Researcher: This site on a response regulator from an unclassified Aquabacterium mixes exposed hydrocarbon and aromatic side chains with charges of both signs. How does a nanobody cover the greasy parts while satisfying the polar ones?

The target, possibly one domain of the protein, is: MNQAAGIGKILVVDDWRDAAESLAMLLNSAGYETATAYNGAQAVELAKIFQPDTVILDINMPVMDGHQAARELRQTLPDRHLVLVALTALDQGTRPDSLSDFDLYLQKPCDTALLLSLMSHLH

The starting nanobody is: QVQLQESGGGLVQAGGSLRLSCAVSGISLEDTFMYWYRQAPGKQRELVAIIQTNGGTYYADSAKGRFTISRDNTKNTVYLQMDNLKPEDTAVYYCNADRDNDKYWGQGTQVTVSS

Modeller: All structures and outcomes here are computed, with nothing measured in an assay. Numbering runs sequentially along each chain, without an antibody scheme. Edits are always to the binder, and each mutant is built on and compared with the incumbent, the best design so far.

Researcher: In CDR2, T53 rests on target Y38, and Y59 grazes target I49. Verdict on T53F+Y59R?

Modeller: Detrimental, by prediction. F53 reaches target R17 as well as Y38, but binder Q52 and N54 lose hydrogen bonds to target T36 and E21. The ring may shift the loop, though R59 could also contribute.

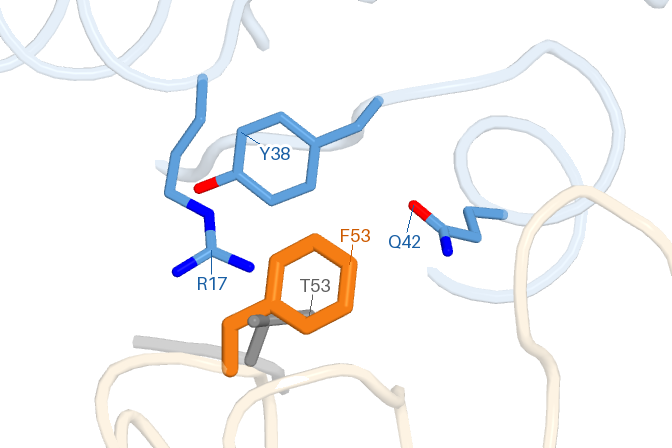
T53F beside target R17, Y38 and Q42, with old side chains gray, new ones orange and target residues blue. Each close-up shows one of several predicted models, with close polar atoms joined by dashes; some don't hold up in repeat predictions, and the text doesn't count them.

Researcher: F33 in CDR1 lies against target A37, Y38 and Q42, and I50 in CDR2 against target L46 and I49. Is F33L+I50L worth it?

Modeller: Probably not; binding is predicted to fall sharply. No reliable pose emerges. Both sites stay hydrophobic, so shape probably matters.

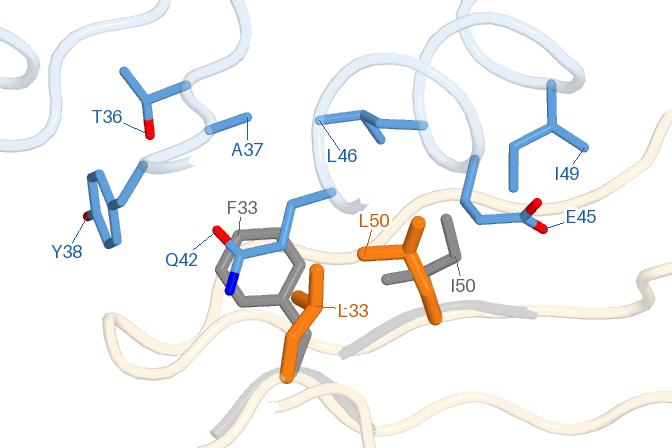
F33L+I50L overlaid on the incumbent's pose, near target Y38, L46 and I49.

Researcher: Y35 in CDR1 leans on target E45, and I50 covers L46 and I49. Does Y35G+I50Y impair binding?

Modeller: Yes, severely in the prediction, and the binder cannot be placed with confidence. Glycine may leave a hole while tyrosine crowds the helix.

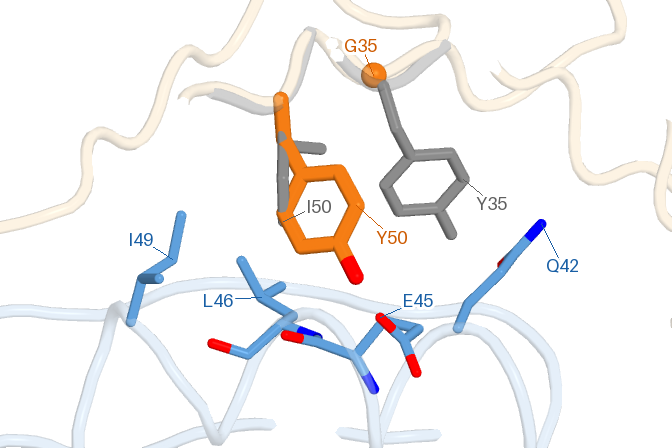
Y35G+I50Y overlaid on the incumbent's pose, near target E45, L46 and I49.

Researcher: F33 meets target A37, Y38 and Q42, T53 meets Y38, and K103 in CDR3 brushes E45. Verdict on F33W+T53D+K103S?

Modeller: Predicted beneficial, making this the incumbent. W33 extends to target L46, D53 forms a salt bridge with target R17, and S103 has no lasting contact. The broader ring and charge pair plausibly outweigh the loss, again, of the Q52 and N54 hydrogen bonds, but no edit is isolated.

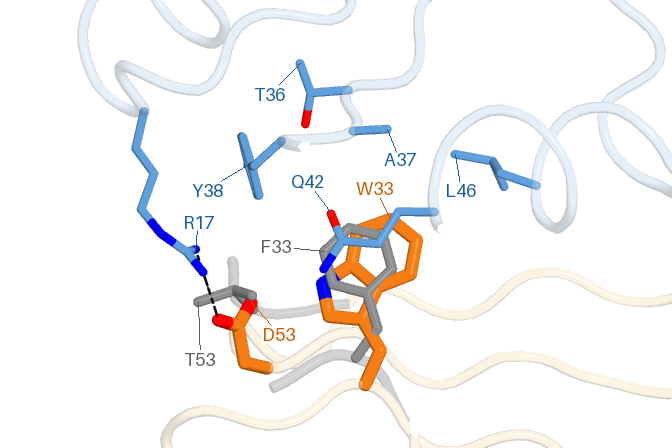
F33W+T53D with target R17, Y38 and L46.

Researcher: T32 in CDR1 and G56 and T57 in CDR2 have no stable target contacts. Is T32A+G56T+T57A worth it?

Modeller: Probably, yes. A gain is predicted, and all three carry forward. They still make no steady contact, but binder W33 gains target T36, binder N101 gains target N39, and binder K64 no longer sits near the like-charged target K9. The effect seems indirect, perhaps through loop shape.

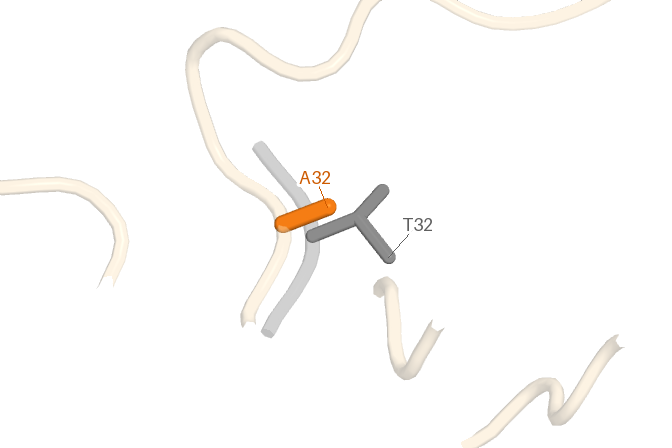
T32A, with no target residue close enough to draw.

Researcher: Y58 in CDR2 covers target L46, I49 and F50, while Y59 skims I49. Does Y58S+Y59H impair binding?

Modeller: No; predicted binding is about intact, and the incumbent stays. S58 keeps only I49, which H59 skims. Binder W33 and Q52 lose target T36, while I50 gains E45. The ring at 58 appears dispensable here.

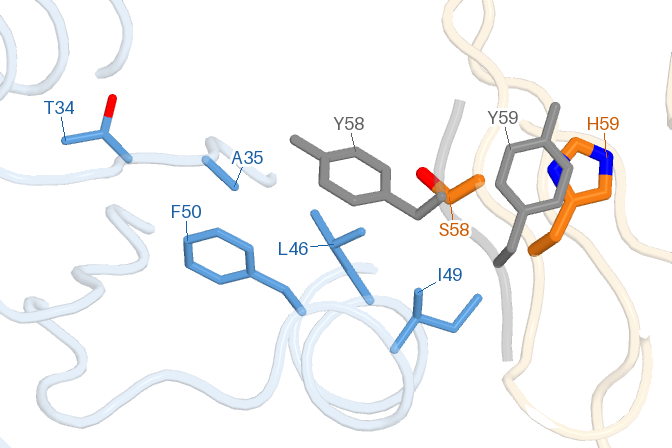
Y58S+Y59H with target L46, I49 and F50.

Researcher: Y35 rests on target E45. In CDR3, D98 grazes target N39, A41 and Q42, and N101 lies against N39. Verdict on Y35K+D98E+N101D?

Modeller: Strongly detrimental, as modelled. K35 hardly reaches E45, E98 only brushes Q42, and D101 loses N39. An opposite charge apparently cannot replace the tyrosine's packing, though the CDR3 edits may share responsibility.

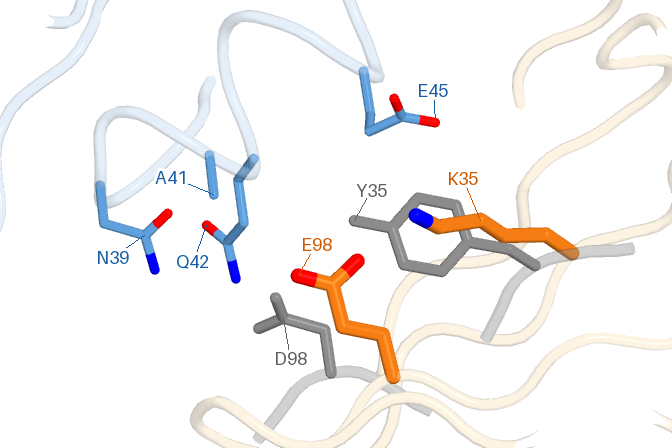
Y35K+D98E with target N39, Q42 and E45.

Researcher: Y59 skims target I49, and N101 contacts N39. Is Y59D+N101E worth it?

Modeller: Not for binding; little change is expected, so the incumbent stays. D59 still skims I49, E101 lets go of N39, and binder W33 loses T36. Those contacts seem to matter little.

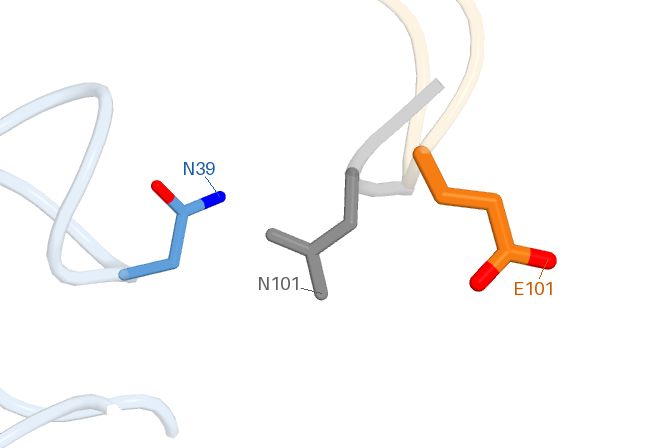
N101E near target N39.

Researcher: I50 sits on target L46 and I49, D53 pairs with R17, and N101 meets N39. Does I50G+D53Q+N101Y impair binding?

Modeller: Yes, a large loss is predicted, with no dependable pose. Removing both hydrophobic cover and the salt bridge is a likely cause.

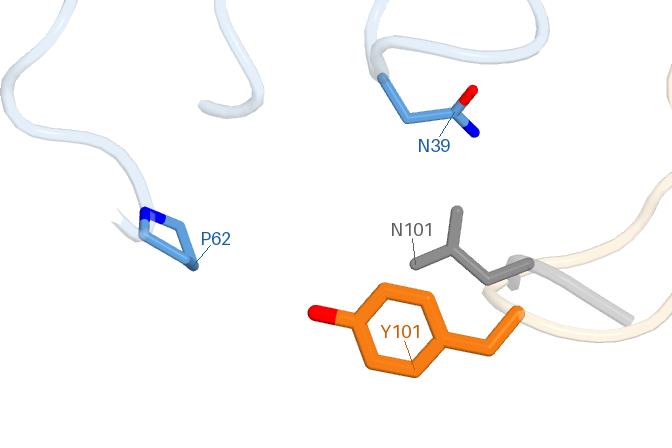
N101Y overlaid on the incumbent's pose, near target N39 and P62.

Researcher: D31 in CDR1 brushes target R17, D53 pairs with it, and I50 covers L46 and I49. Verdict on D31N+I50V+D53Q?

Modeller: Detrimental in the model. N31 still brushes R17, V50 scarcely reaches L46 and I49, and Q53 trades the salt bridge for packing and a hydrogen bond on Y38. Binder N101 also loses N39. Valine is probably too short, and a neutral amide a poorer partner for arginine.

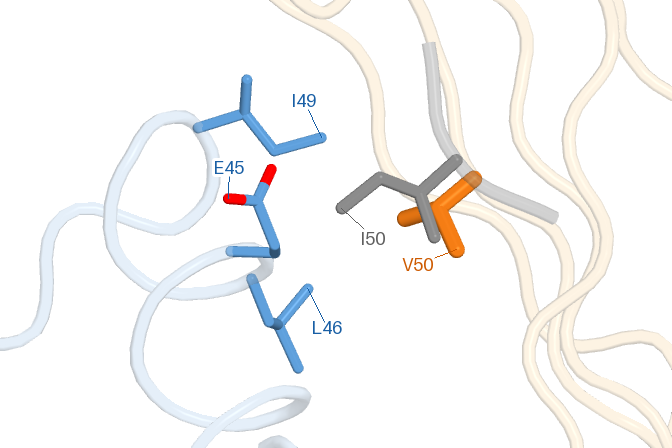
I50V with target E45, L46 and I49.

Researcher: D31 grazes target R17, Y35 leans on E45, and I50 meets L46 and I49. Is D31S+Y35L+I50L worth it?

Modeller: Probably not; predicted binding drops steeply. S31 and L35 have no lasting contacts, and L50 keeps only L46. Leucine branches farther from the backbone than isoleucine, which may explain losing I49.

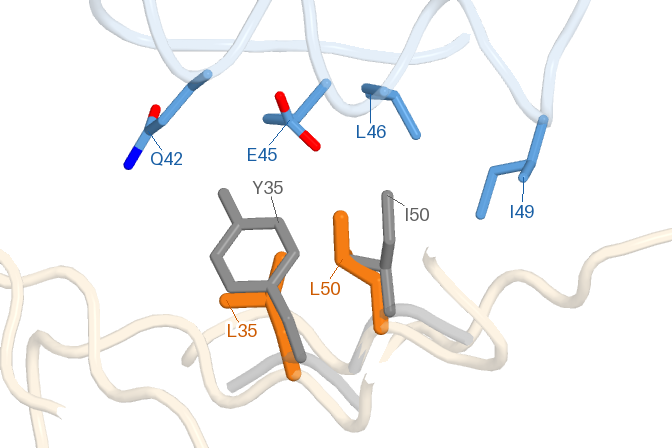
Y35L+I50L with target E45, L46 and I49.

Researcher: R99 and D102 in CDR3 make no steady contact with the target. Does R99W+D102R impair binding?

Modeller: No, it improves predicted binding and becomes the incumbent. Neither new residue holds the target, but binder N101 moves its packing from target N39 to V63. CDR3 may settle differently; the contacts do not really explain the gain.

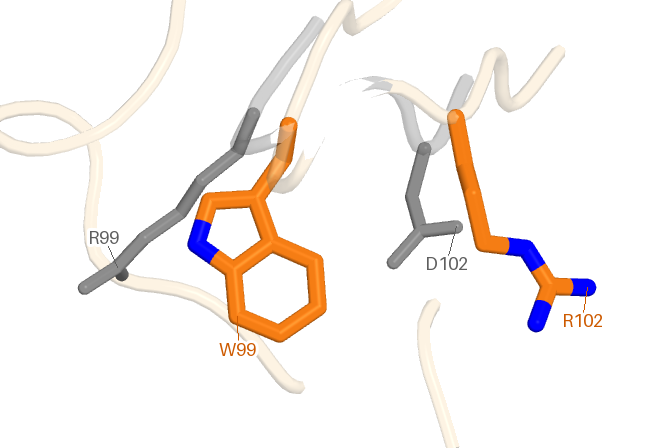
R99W+D102R, with no target residue close enough to draw.

Researcher: Y35 rests on target E45, N54 in CDR2 brushes R17, and Y58 now covers A35 and L46. Verdict on Y35G+N54D+Y58I?

Modeller: Heavily detrimental, by prediction, and the pose becomes uncertain. Since position 58 tolerated serine, I suspect the missing Y35 ring most.

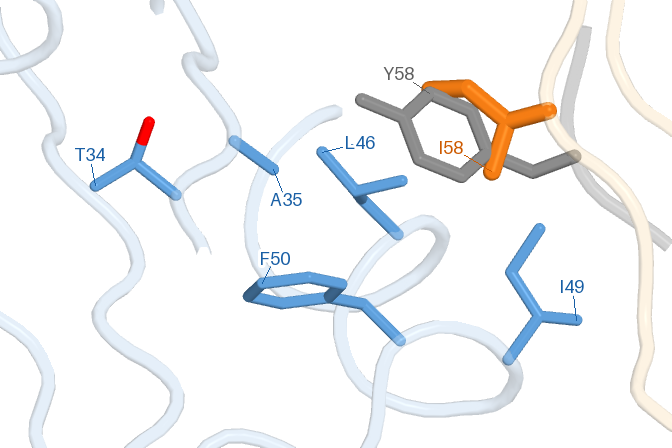
Y58I with target A35, L46 and F50.

Researcher: N54 grazes target R17, N101 hydrogen-bonds to N39 and touches V63, and R102 has no stable contact. Is N54S+N101Y+R102G worth it?

Modeller: Probably not; binding is expected to weaken. None of the new residues holds the target. N101 may matter more in this version of CDR3, or glycine may loosen the loop.

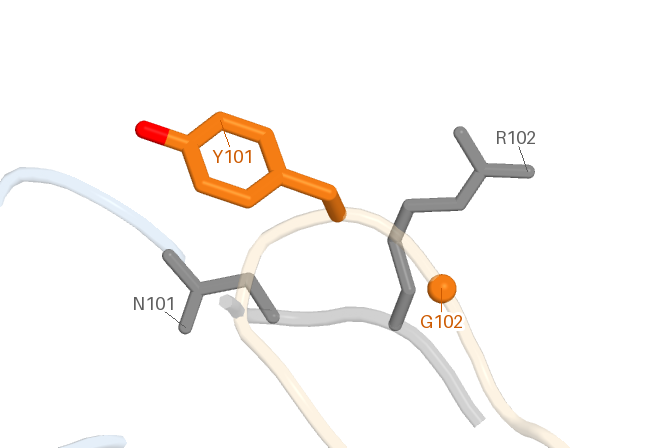
N101Y+R102G, with the old binder overlaid on the new pose and no target residue close enough to draw.

Researcher: D53 pairs with target R17, which N54 brushes. Does D53K+N54S impair binding?

Modeller: Yes, predicted binding suffers greatly. K53 puts positive charge beside R17, and S54 loses contact. Turning attraction into repulsion is the likely reason, since N54S also appears in the previous, milder loss.

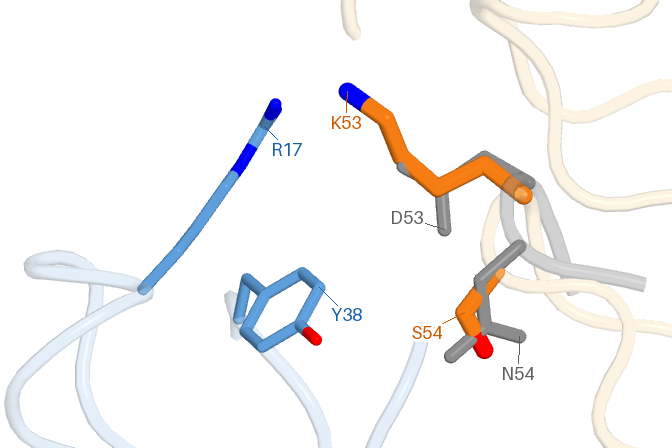
D53K+N54S with target R17 and Y38.

Researcher: W33 spans target A37, Y38, Q42 and L46, I50 covers L46 and I49, and N54 grazes R17. Verdict on W33F+I50Q+N54I?

Modeller: Very detrimental, as computed, with no trustworthy pose. Phenylalanine supported a pose in the starting design, so polar glutamine against the hydrophobic patch is the stronger suspect.

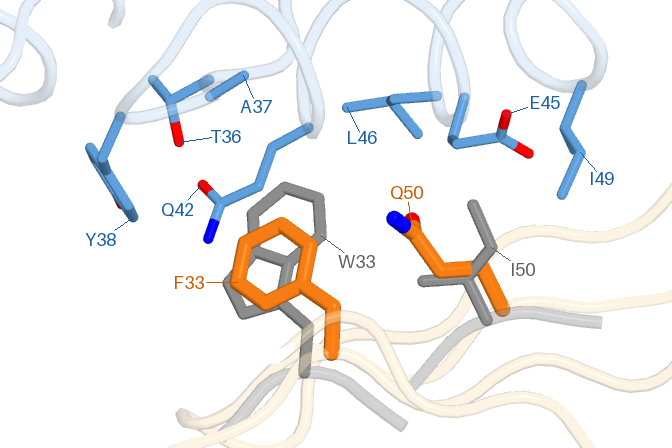
W33F+I50Q overlaid on the incumbent's pose, near target Y38, L46 and I49.

Researcher: Which design comes out best?

Modeller: The one combining F33W+T53D+K103S, T32A+G56T+T57A and R99W+D102R. It is predicted to bind far better than the start, with a confidently modelled interface.

Its sequence is: QVQLQESGGGLVQAGGSLRLSCAVSGISLEDAWMYWYRQAPGKQRELVAIIQDNGTAYYADSAKGRFTISRDNTKNTVYLQMDNLKPEDTAVYYCNADWDNRSYWGQGTQVTVSS

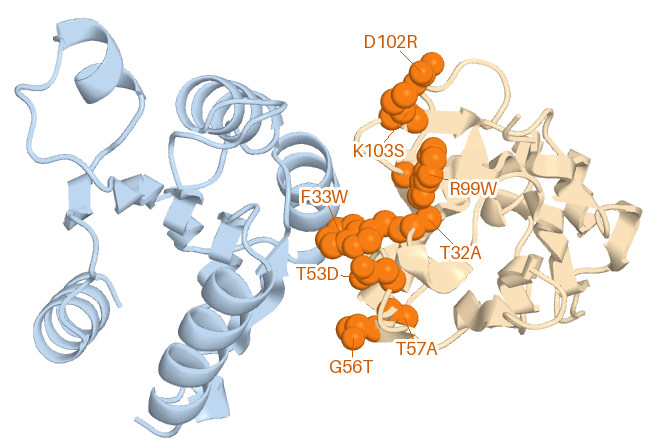
The final complex, with the target pale blue, the binder pale orange and side chains that differ from the start as orange spheres.

Researcher: So what does this target want from a binder?

Modeller: The predictions favor close-fitting cover of its helix: isoleucine at binder 50 on target L46 and I49, a broad aromatic at 33 across A37, Y38, Q42 and L46, and tyrosine at 35 against E45. They also favor aspartate at 53, facing target R17.

Framework residues add support, though they are never varied: binder Y37 hydrogen-bonds to target E45, and L47 lies against E45 and I49. At the rim, binder Q52 hydrogen-bonds to the T36 backbone, D98 to Q42 and N101 to N39. Binder 58 and 59 look tolerant, and loop positions without direct contacts can still bring predicted gains.

Avoid positive charge at 53, and avoid replacing I50 or Y35, even with leucine. Every mutant that does so is predicted to bind worse, though each carries other edits too.